# A nanobody against a Burkholderiaceae transcriptional regulator

The starting nanobody sat along a helix of its target, a transcriptional regulator from Burkholderiaceae (the sequence may be just one domain). All structures and effects here were computed from predicted complexes, and none was measured. Numbering is sequential along each chain, without an antibody scheme.

Target: MEFEYRGFNIECAASLGGAGFAGSASVRRVSNERDEPFESGTLKLFPTSLQAINYARVWAEIWCDTQLDTARPAAMLKRR

Starting design: EVQLVESGGGLVQAGGSLRLSCVASGIDVEDQHLAWYRQPPGNERDWVATIAADKLFYADSVKGRFTVSRDNAKNTLYLQMNSLEPEDTATYYCWDYFTRIWGQGTLVTVSS

Predicted structure:
């Protein structure tokens, strides 16, 4: 899975590992895709690949938010 | 039904410490990304700290003073607050990034 979020390109993947699926995320700025991405590394195991990918996706979105000086959850932003 | 219930707030002198708890039901905290927010009197909710996949993030105003952690066996998120300042006075909320659920809040008052 690959998508743009708030000026970052996020790539998420899941792989079979041990007794389940482990996700990972790779994050880089859209304006400078030549830079080394920031990597989550292998995240915790889940029973399904969808759960593992969603865990990695939200991790990557949190990382992006902390880089932009606005870590407010999306629900709070939409209240306005 | 998912619920988050904060506790541990109270009145404390500046320089003091408190530990807040957020007990979860309907979810397992080990499977979530979770945060603490606070709402000072008359102000909007501000981000305090996040725990995501064992990565810890803190607002600049609390770095070095606050520590977020979780206890999976008790299904509880913690916020250890040290070196409290009057500016830390607020209602503190926990937040789950997946369910987008807030707790009811716990009031912390720091006196000078």
């Amino acid at each position: 899975m690959e998508f743009e979020y708030r000026g970052f390109n996020i790539e998420c993947a899941a792989s079979l590992g041990g007794a389940g699926f482990a996700g990972s995320a790779s994050v880089r700025r859209v304006s400078n895709e030549r830079d080394e991405p920031f990597e989550s590394g292998t995240l915790k195991l889940f029973p399904t690949s969808l759960q593992a990918i969603n865990y990695a996706r939200v991790w990557a979105e949190i990382w992006c938010d902390t880089q932009l000086d606005t870590a407010r959850p999306a629900a709070m932003l939409k209240r306005r | 039904e998912v619920q988050l219930v904060e506790s541990g707030g109270g009145l404390v002198q500046a320089g003091g410490s408190l530990r807040l708890s957020c007990v979860a039901s309907g979810i397992d905290v080990e499977d979530q990304h979770l945060a603490w927010y606070r709402q000072p009197p008359g102000n909007e909710r501000d981000w305090v700290a996040t725990i995501a996949a064992d990565k810890l993030f803190y607002a600049d105003s609390v770095k070095g003073r606050f520590t977020v952690s979780r206890d999976n066996a008790k299904n509880t998120l913690y916020l250890q607050m040290n070196s409290l300042e009057p500016e830390d006075t607020a209602t503190y909320y926990c937040w789950d990034y997946f369910t987008r659920i807030w707790g009811q809040g716990t009031l912390v008052t720091v006196s000078s």

The binder's H33, in CDR1, lay against target Y55, V58, W59 and I62 and hydrogen-bonded to the backbone of that tyrosine. CDR2 and CDR3 gathered around the same largely hydrophobic helix face. To one side, binder E30 and D31 formed salt bridges with K44 in a target loop. To the other, the framework met target T66, P73 and M76.

## The helix face and its neighboring loops

The first mutant combined E30N, A53L and Y97D. Binder E30 had bonded to both the charge and the backbone of target K44, A53 (CDR2) had rested on target Y55, and Y97 (CDR3) had covered target V58 and I62. After these replacements, the binder showed a large predicted loss in affinity relative to the starting design. No reliable pose emerged. A lost salt bridge, a crowding leucine or a carboxylate on a hydrophobic patch could each have been responsible.

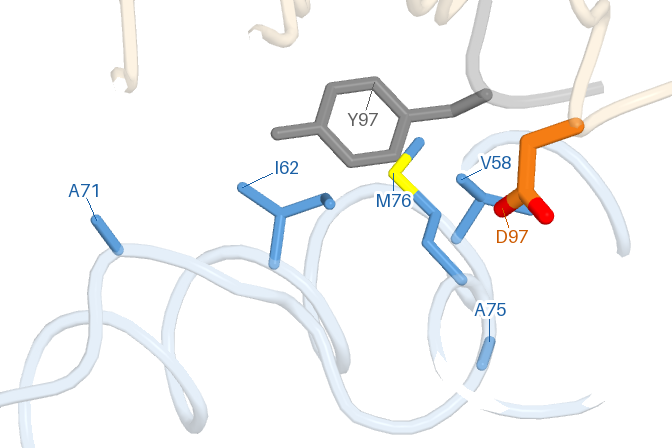
Y97D near target V58 and I62, with the old side chain gray, the new one orange and target residues blue. Throughout, dashed lines are the polar contacts of just the one model drawn; the discussion ignores those that don't recur across predictions.

Y97I and R100G shortened the binder tyrosine over target V58 and I62 and removed a CDR3 arginine near the like charge of target K78. Relative to the running best, the pair was predicted to bind far worse, and its placement was uncertain. Any relief from repulsion may have been outweighed by losing the ring or loosening the loop with glycine.

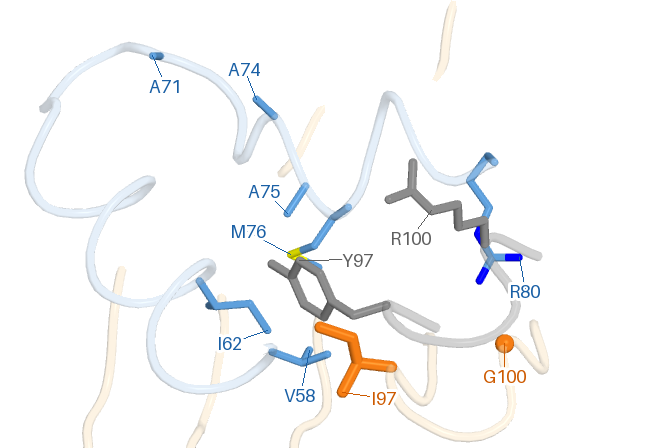
Y97I and R100G with target V58, I62, M76 and R80.

K55F replaced a CDR2 lysine that only grazed target F38 and W59, while R100K changed the arginine near target K78. The computed verdict on binding was greatly improved, and this mutant became the running best. The pose shifted, with binder F55 packed against target F38 and W59 and binder K100 making no lasting contact. An aromatic ring plausibly suited those aromatic neighbors better than a charged lysine, although eased repulsion at position 100 may have contributed.

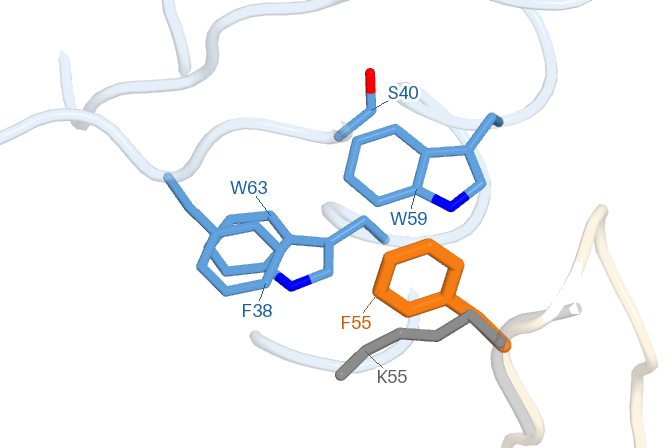
K55F with target F38, S40, W59 and W63.

With both carried forward, Y58D altered a CDR2 residue that had no consistent target contact, and Y97F took the hydroxyl from the ring over target V58 and I62. The binder's predicted affinity fell sharply, leaving no dependable pose. The contacts did not explain so large an effect.

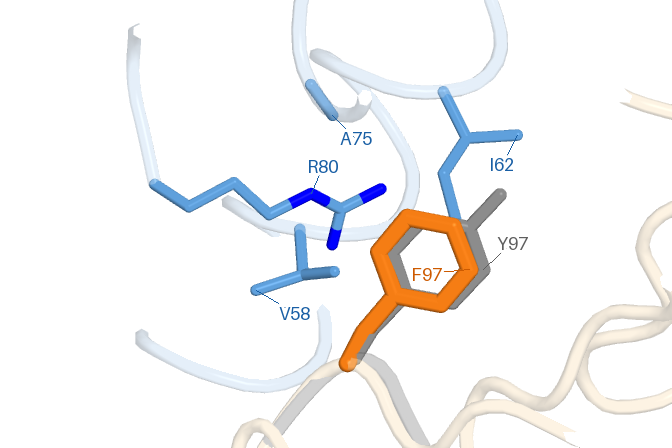
Y97F, overlaid on the earlier pose, with target V58 and I62.

Next came T50I, F55N and Y97N. Binder T50 (CDR2) had touched target I62, F55 had met target F38 and W59, and Y97 had covered target V58 and I62. The mutant showed a large computed loss in affinity against the running best and could not be placed with confidence. Trading both rings for small amides probably gave up too much hydrophobic packing.

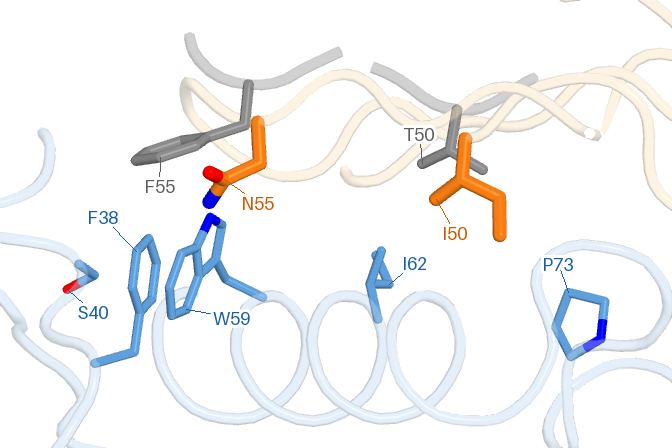
F55N and T50I, overlaid on the earlier pose, with target F38, W59 and I62.

A53S and F98G changed the binder alanine on target Y55 and the CDR3 phenylalanine on target N54, Y55 and V58. Relative to the running best, the mutant was expected to bind far worse, and its pose was unresolved. Glycine removed a whole side chain and serine added polarity, so either may have weakened the cover over target Y55.

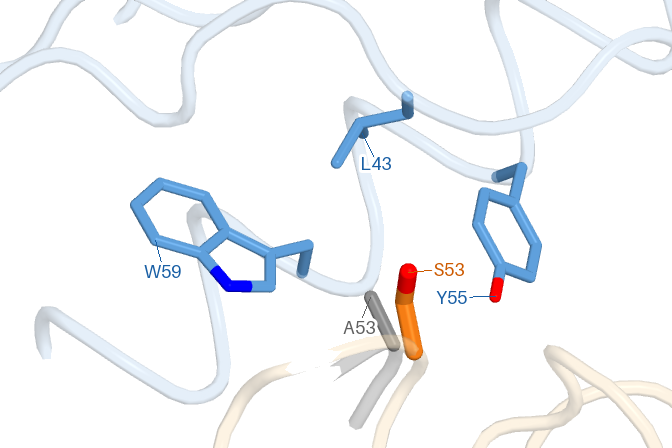
A53S, overlaid on the earlier pose, with target L43, Y55 and W59.

Y97E and K100D put acids in place of the binder ring on target V58 and I62 and a lysine with no regular partner. The modelled verdict was much worsened binding, without a trustworthy pose. Burying glutamate against aliphatic side chains would be costly, and the nearby target E61 might have repelled it.

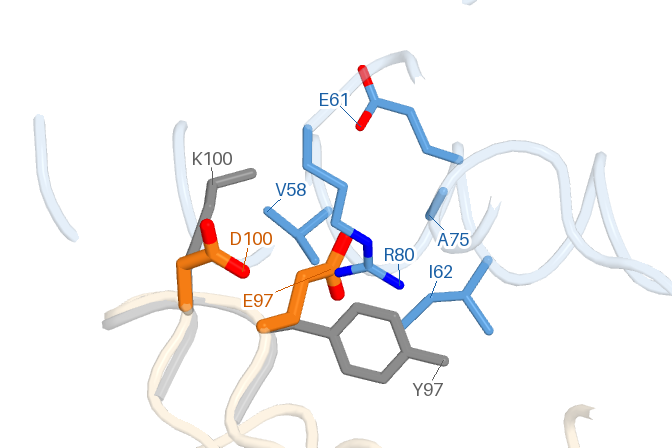
Y97E and K100D, overlaid on the earlier pose, with target V58, E61, I62 and R80.

## CDR1, the target's K44 loop and the adjoining helix

D31F, Y58F and F98L came together. Binder D31 had paired with target K44 and touched target F46, Y58 had no steady partner, and F98 had lain on target N54, Y55 and V58. With these replacements the predicted affinity rose, and the mutant became the running best.

The pose moved again. Binder F31 packed against target K44 and F46, F58 brushed target T70, and L98 kept target Y55 and V58 but not N54. Binder E30 still supplied a salt bridge to target K44, so a ring against that lysine's aliphatic stem and the nearby phenylalanine may have been worth more than a second acid. No replacement could be credited alone, and all three were carried forward.

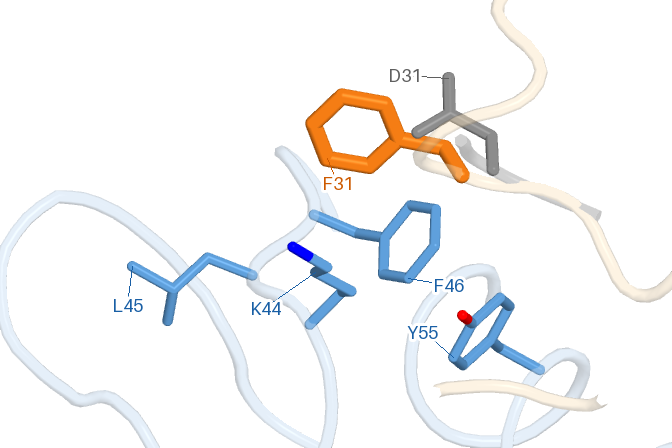
D31F with target K44, L45, F46 and Y55.

F31L, F57H and Y97L changed three binder rings: F31 on target K44 and F46, F57 (CDR2) on target I62, W63 and T66, and Y97 on target V58 and I62. The binder then showed a steep predicted loss in affinity relative to the running best, with no credible pose. Leucine lacks a flat face and histidine is more polar, so packing may have suffered at several sites.

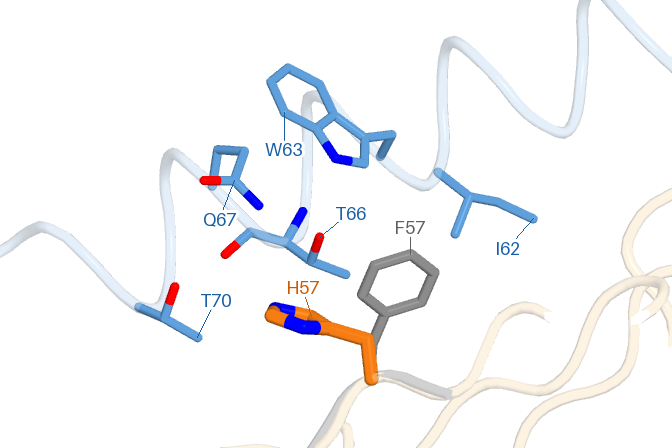
F57H, overlaid on the earlier pose, with target I62, W63 and T66.

H33T and Y97F altered the binder histidine bonded to the target Y55 backbone and the tyrosine over target V58 and I62. Compared with the running best, the pair was predicted to bind far worse, and the complex was poorly defined. Threonine was probably too short to keep the hydrogen bond or span the helix face, though Y97F remained a suspect too.

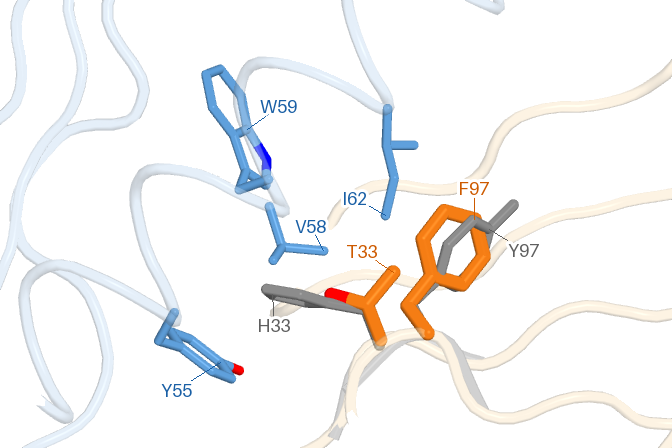
Y97F and H33T, overlaid on the earlier pose, with target Y55, V58, W59 and I62.

F31L, T50Y and F55L changed the binder residues on target K44 and F46, on target I62, and on target F38, S40 and W59, respectively. The computed verdict was greatly worsened binding, with no settled pose. Tyrosine may have been too bulky for the threonine's place, while the leucines offered less surface than the rings they replaced.

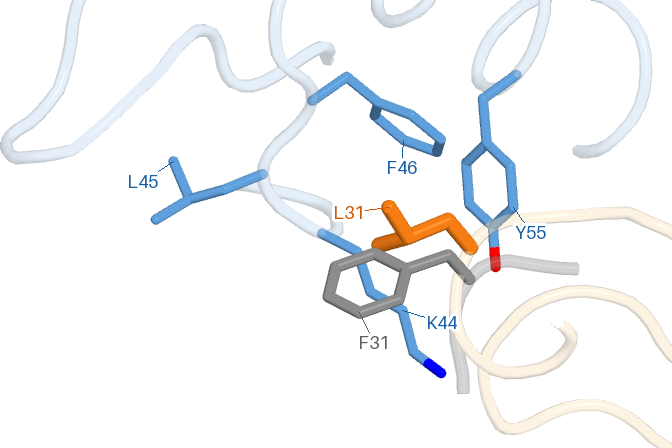
F31L with target K44, L45, F46 and Y55.

F31D restored the original acid opposite target K44 and F46, H33F replaced the central histidine on the helix, and A53P changed the alanine on target Y55. Predicted affinity fell far below the running best, and no convincing pose was found. Aspartate had been compatible with a defined complex earlier, which cast suspicion on the other two. Phenylalanine cannot make the histidine's hydrogen bond, and proline may have distorted CDR2.

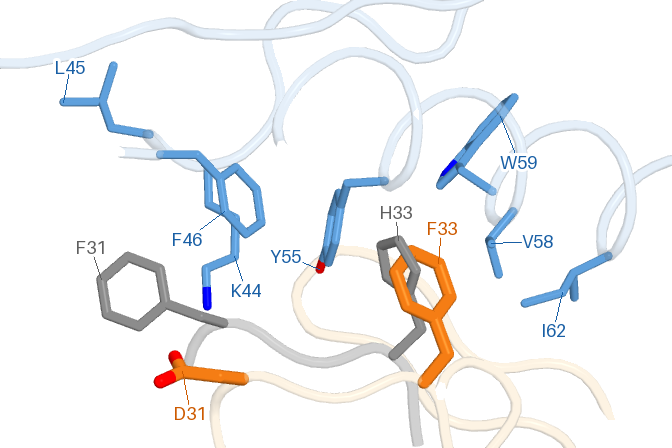
H33F and F31D with target K44, F46, Y55, V58, W59 and I62.

## CDR2 and CDR3 along the helix

F58K changed the binder residue skimming target T70, and Y97F again altered the ring on target V58 and I62. The mutant showed a large modelled loss in affinity against the running best and had no reliable placement. Y97F had now fared poorly with different partners, hinting that the hydroxyl mattered, although no hydrogen bond was seen to explain this. A charge at binder position 58, present here and with Y58D, could also have hurt.

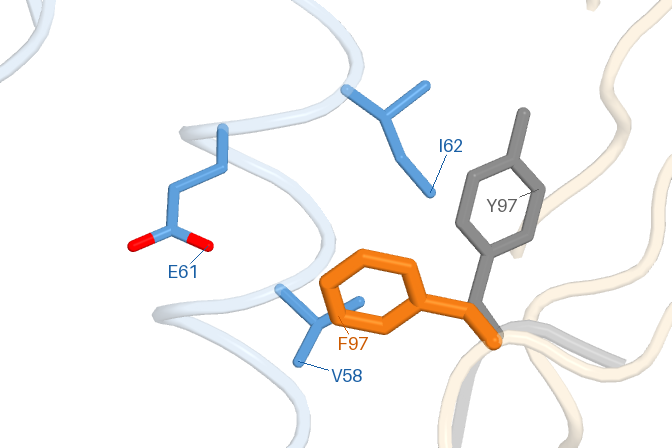
Y97F, overlaid on the earlier pose, with target V58, E61 and I62.

F31S, F55V and F57E removed the binder phenylalanines on target K44 and F46, on target F38, S40 and W59, and on target I62, W63 and T66. Relative to the running best, the mutant was expected to bind far worse, and its pose was indeterminate. It had probably shed much of its hydrophobic contact, besides putting a charge against the helix.

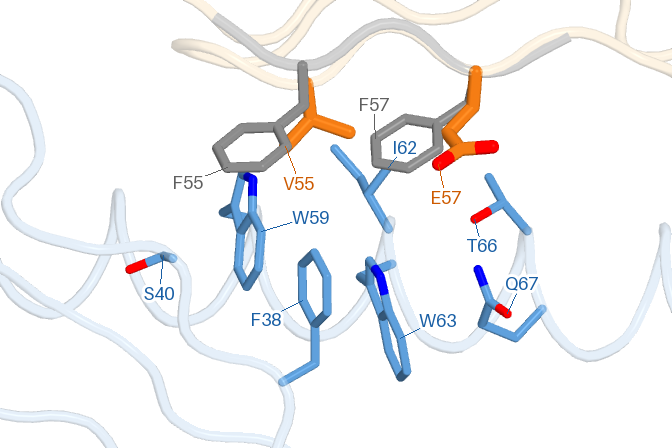
F55V and F57E, overlaid on the earlier pose, with target F38, W59, I62 and W63.

A53V and F57Y slightly enlarged the binder residues on target Y55 and on target I62, W63 and T66. The predicted verdict was much worsened binding, again without a secure pose. One site or both may have been too snug for the added atoms, or the hydroxyl may have been buried without a partner.

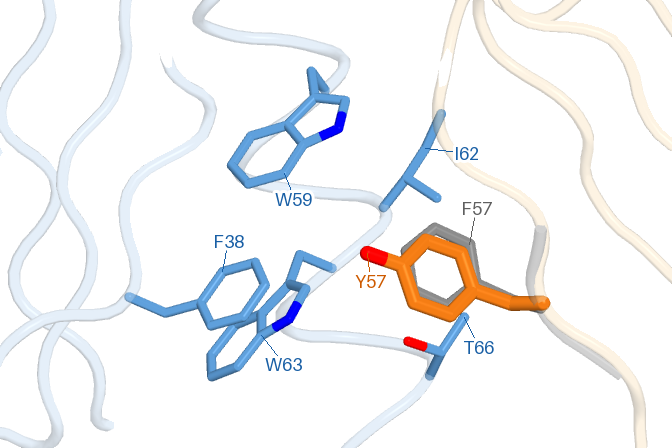
F57Y, overlaid on the earlier pose, with target F38, W59, I62, W63 and T66.

F31V and Y97R replaced the binder rings on target K44 and F46 and on target V58 and I62. The computed affinity dropped steeply, and the binder's position was unclear. Valine probably reached less of the loop, while arginine, like the acids before it, seemed a poor match for an aliphatic patch.

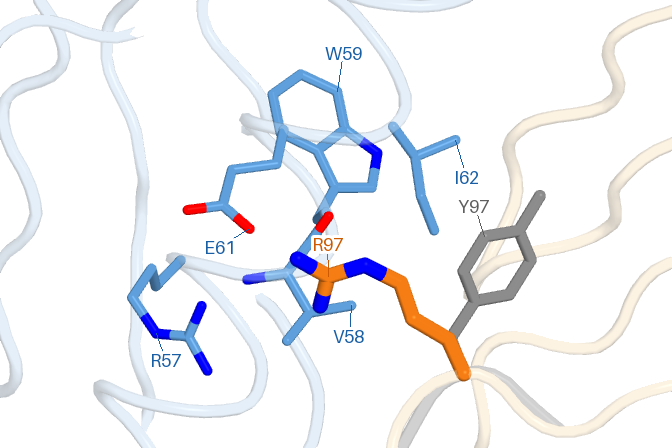
Y97R, overlaid on the earlier pose, with target R57, V58, E61 and I62.

## The edges of the hydrophobic patch

E30T, F55W and Y97T changed the binder's salt-bridge partner for target K44, its ring on target F38, S40 and W59, and its ring on target V58 and I62. The mutant showed a large predicted loss in affinity relative to the running best, with no well-defined complex. The threonines gave up charge and surface, so whether tryptophan itself would fit remained open.

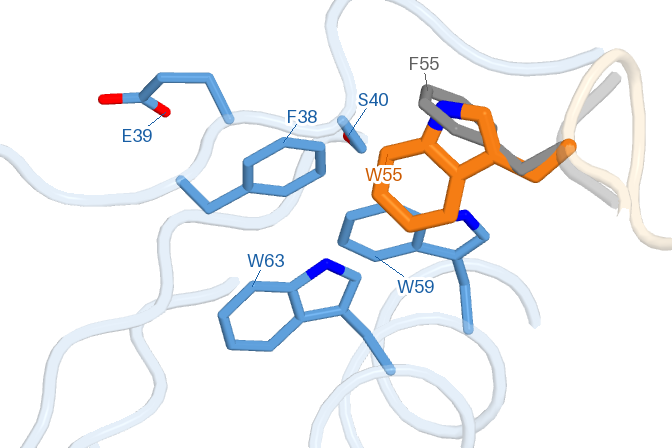
F55W, overlaid on the earlier pose, with target F38, S40, W59 and W63.

E30N, Y97E and L98V altered the binder glutamate paired with target K44, the tyrosine on target V58 and I62, and the leucine on target Y55 and V58. Against the running best, the mutant was predicted to bind far worse, and no firm pose resulted. It likely lost both the salt bridge and much of CDR3's hydrophobic cover of the helix.

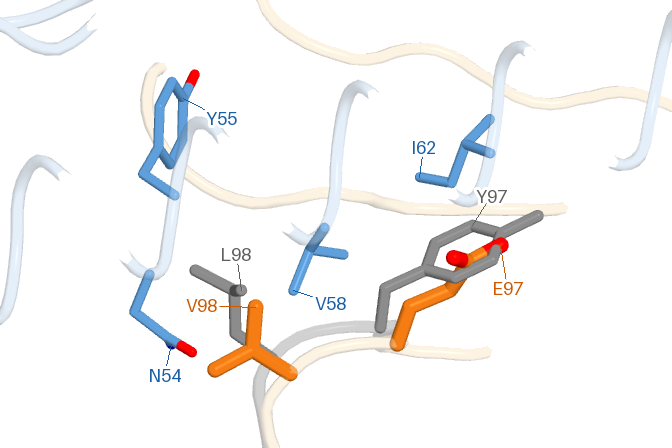
Y97E and L98V, overlaid on the earlier pose, with target N54, Y55, V58 and I62.

## What this target wants from a binder

The best design overall carried D31F, K55F, Y58F, F98L and R100K. It had a confidently modelled interface and was predicted to bind far better than the start.

Final design: EVQLVESGGGLVQAGGSLRLSCVASGIDVEFQHLAWYRQPPGNERDWVATIAADFLFFADSVKGRFTVSRDNAKNTLYLQMNSLEPEDTATYYCWDYLTKIWGQGTLVTVSS

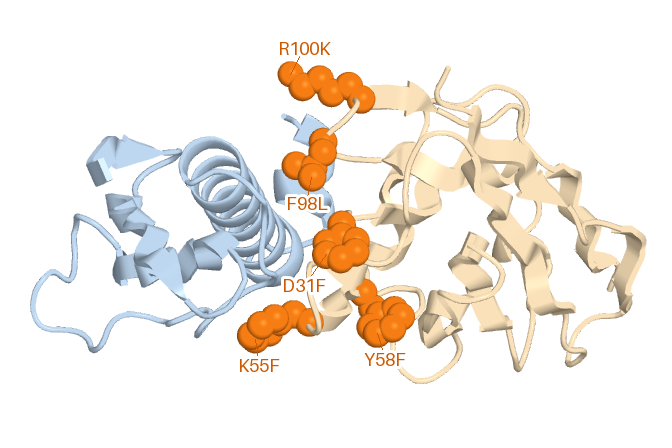
The whole final complex, with the target pale blue, the binder pale orange and the side chains that differ from the start as orange spheres.

The predictions favored close, largely aromatic cover of the helix face formed by target Y55, V58, W59 and I62. At its center was binder H33, combining packing with a backbone hydrogen bond. Around it, they favored tyrosine at binder position 97, phenylalanine at 57 and a sizeable hydrophobic residue such as leucine at 98. Small side chains at binder 50, 52 and 53 lay close against the helix, and binder W47 met target T66 and T70.

On the flanking loops, the favored arrangement was a binder phenylalanine at 55 against target F38, S40 and W59, another at 31 against target K44 and F46, and an acid at 30 to pair with that lysine.

The predictions argued against putting charge on the hydrophobic face, shrinking the rings at binder 31, 55 and 57, or adding bulk at 50 and 53. Every mutant that replaced binder H33 or Y97 was predicted to bind far worse, even when a ring was kept. Because replacements always came in combination, each of these preferences remained an inference about the individual position.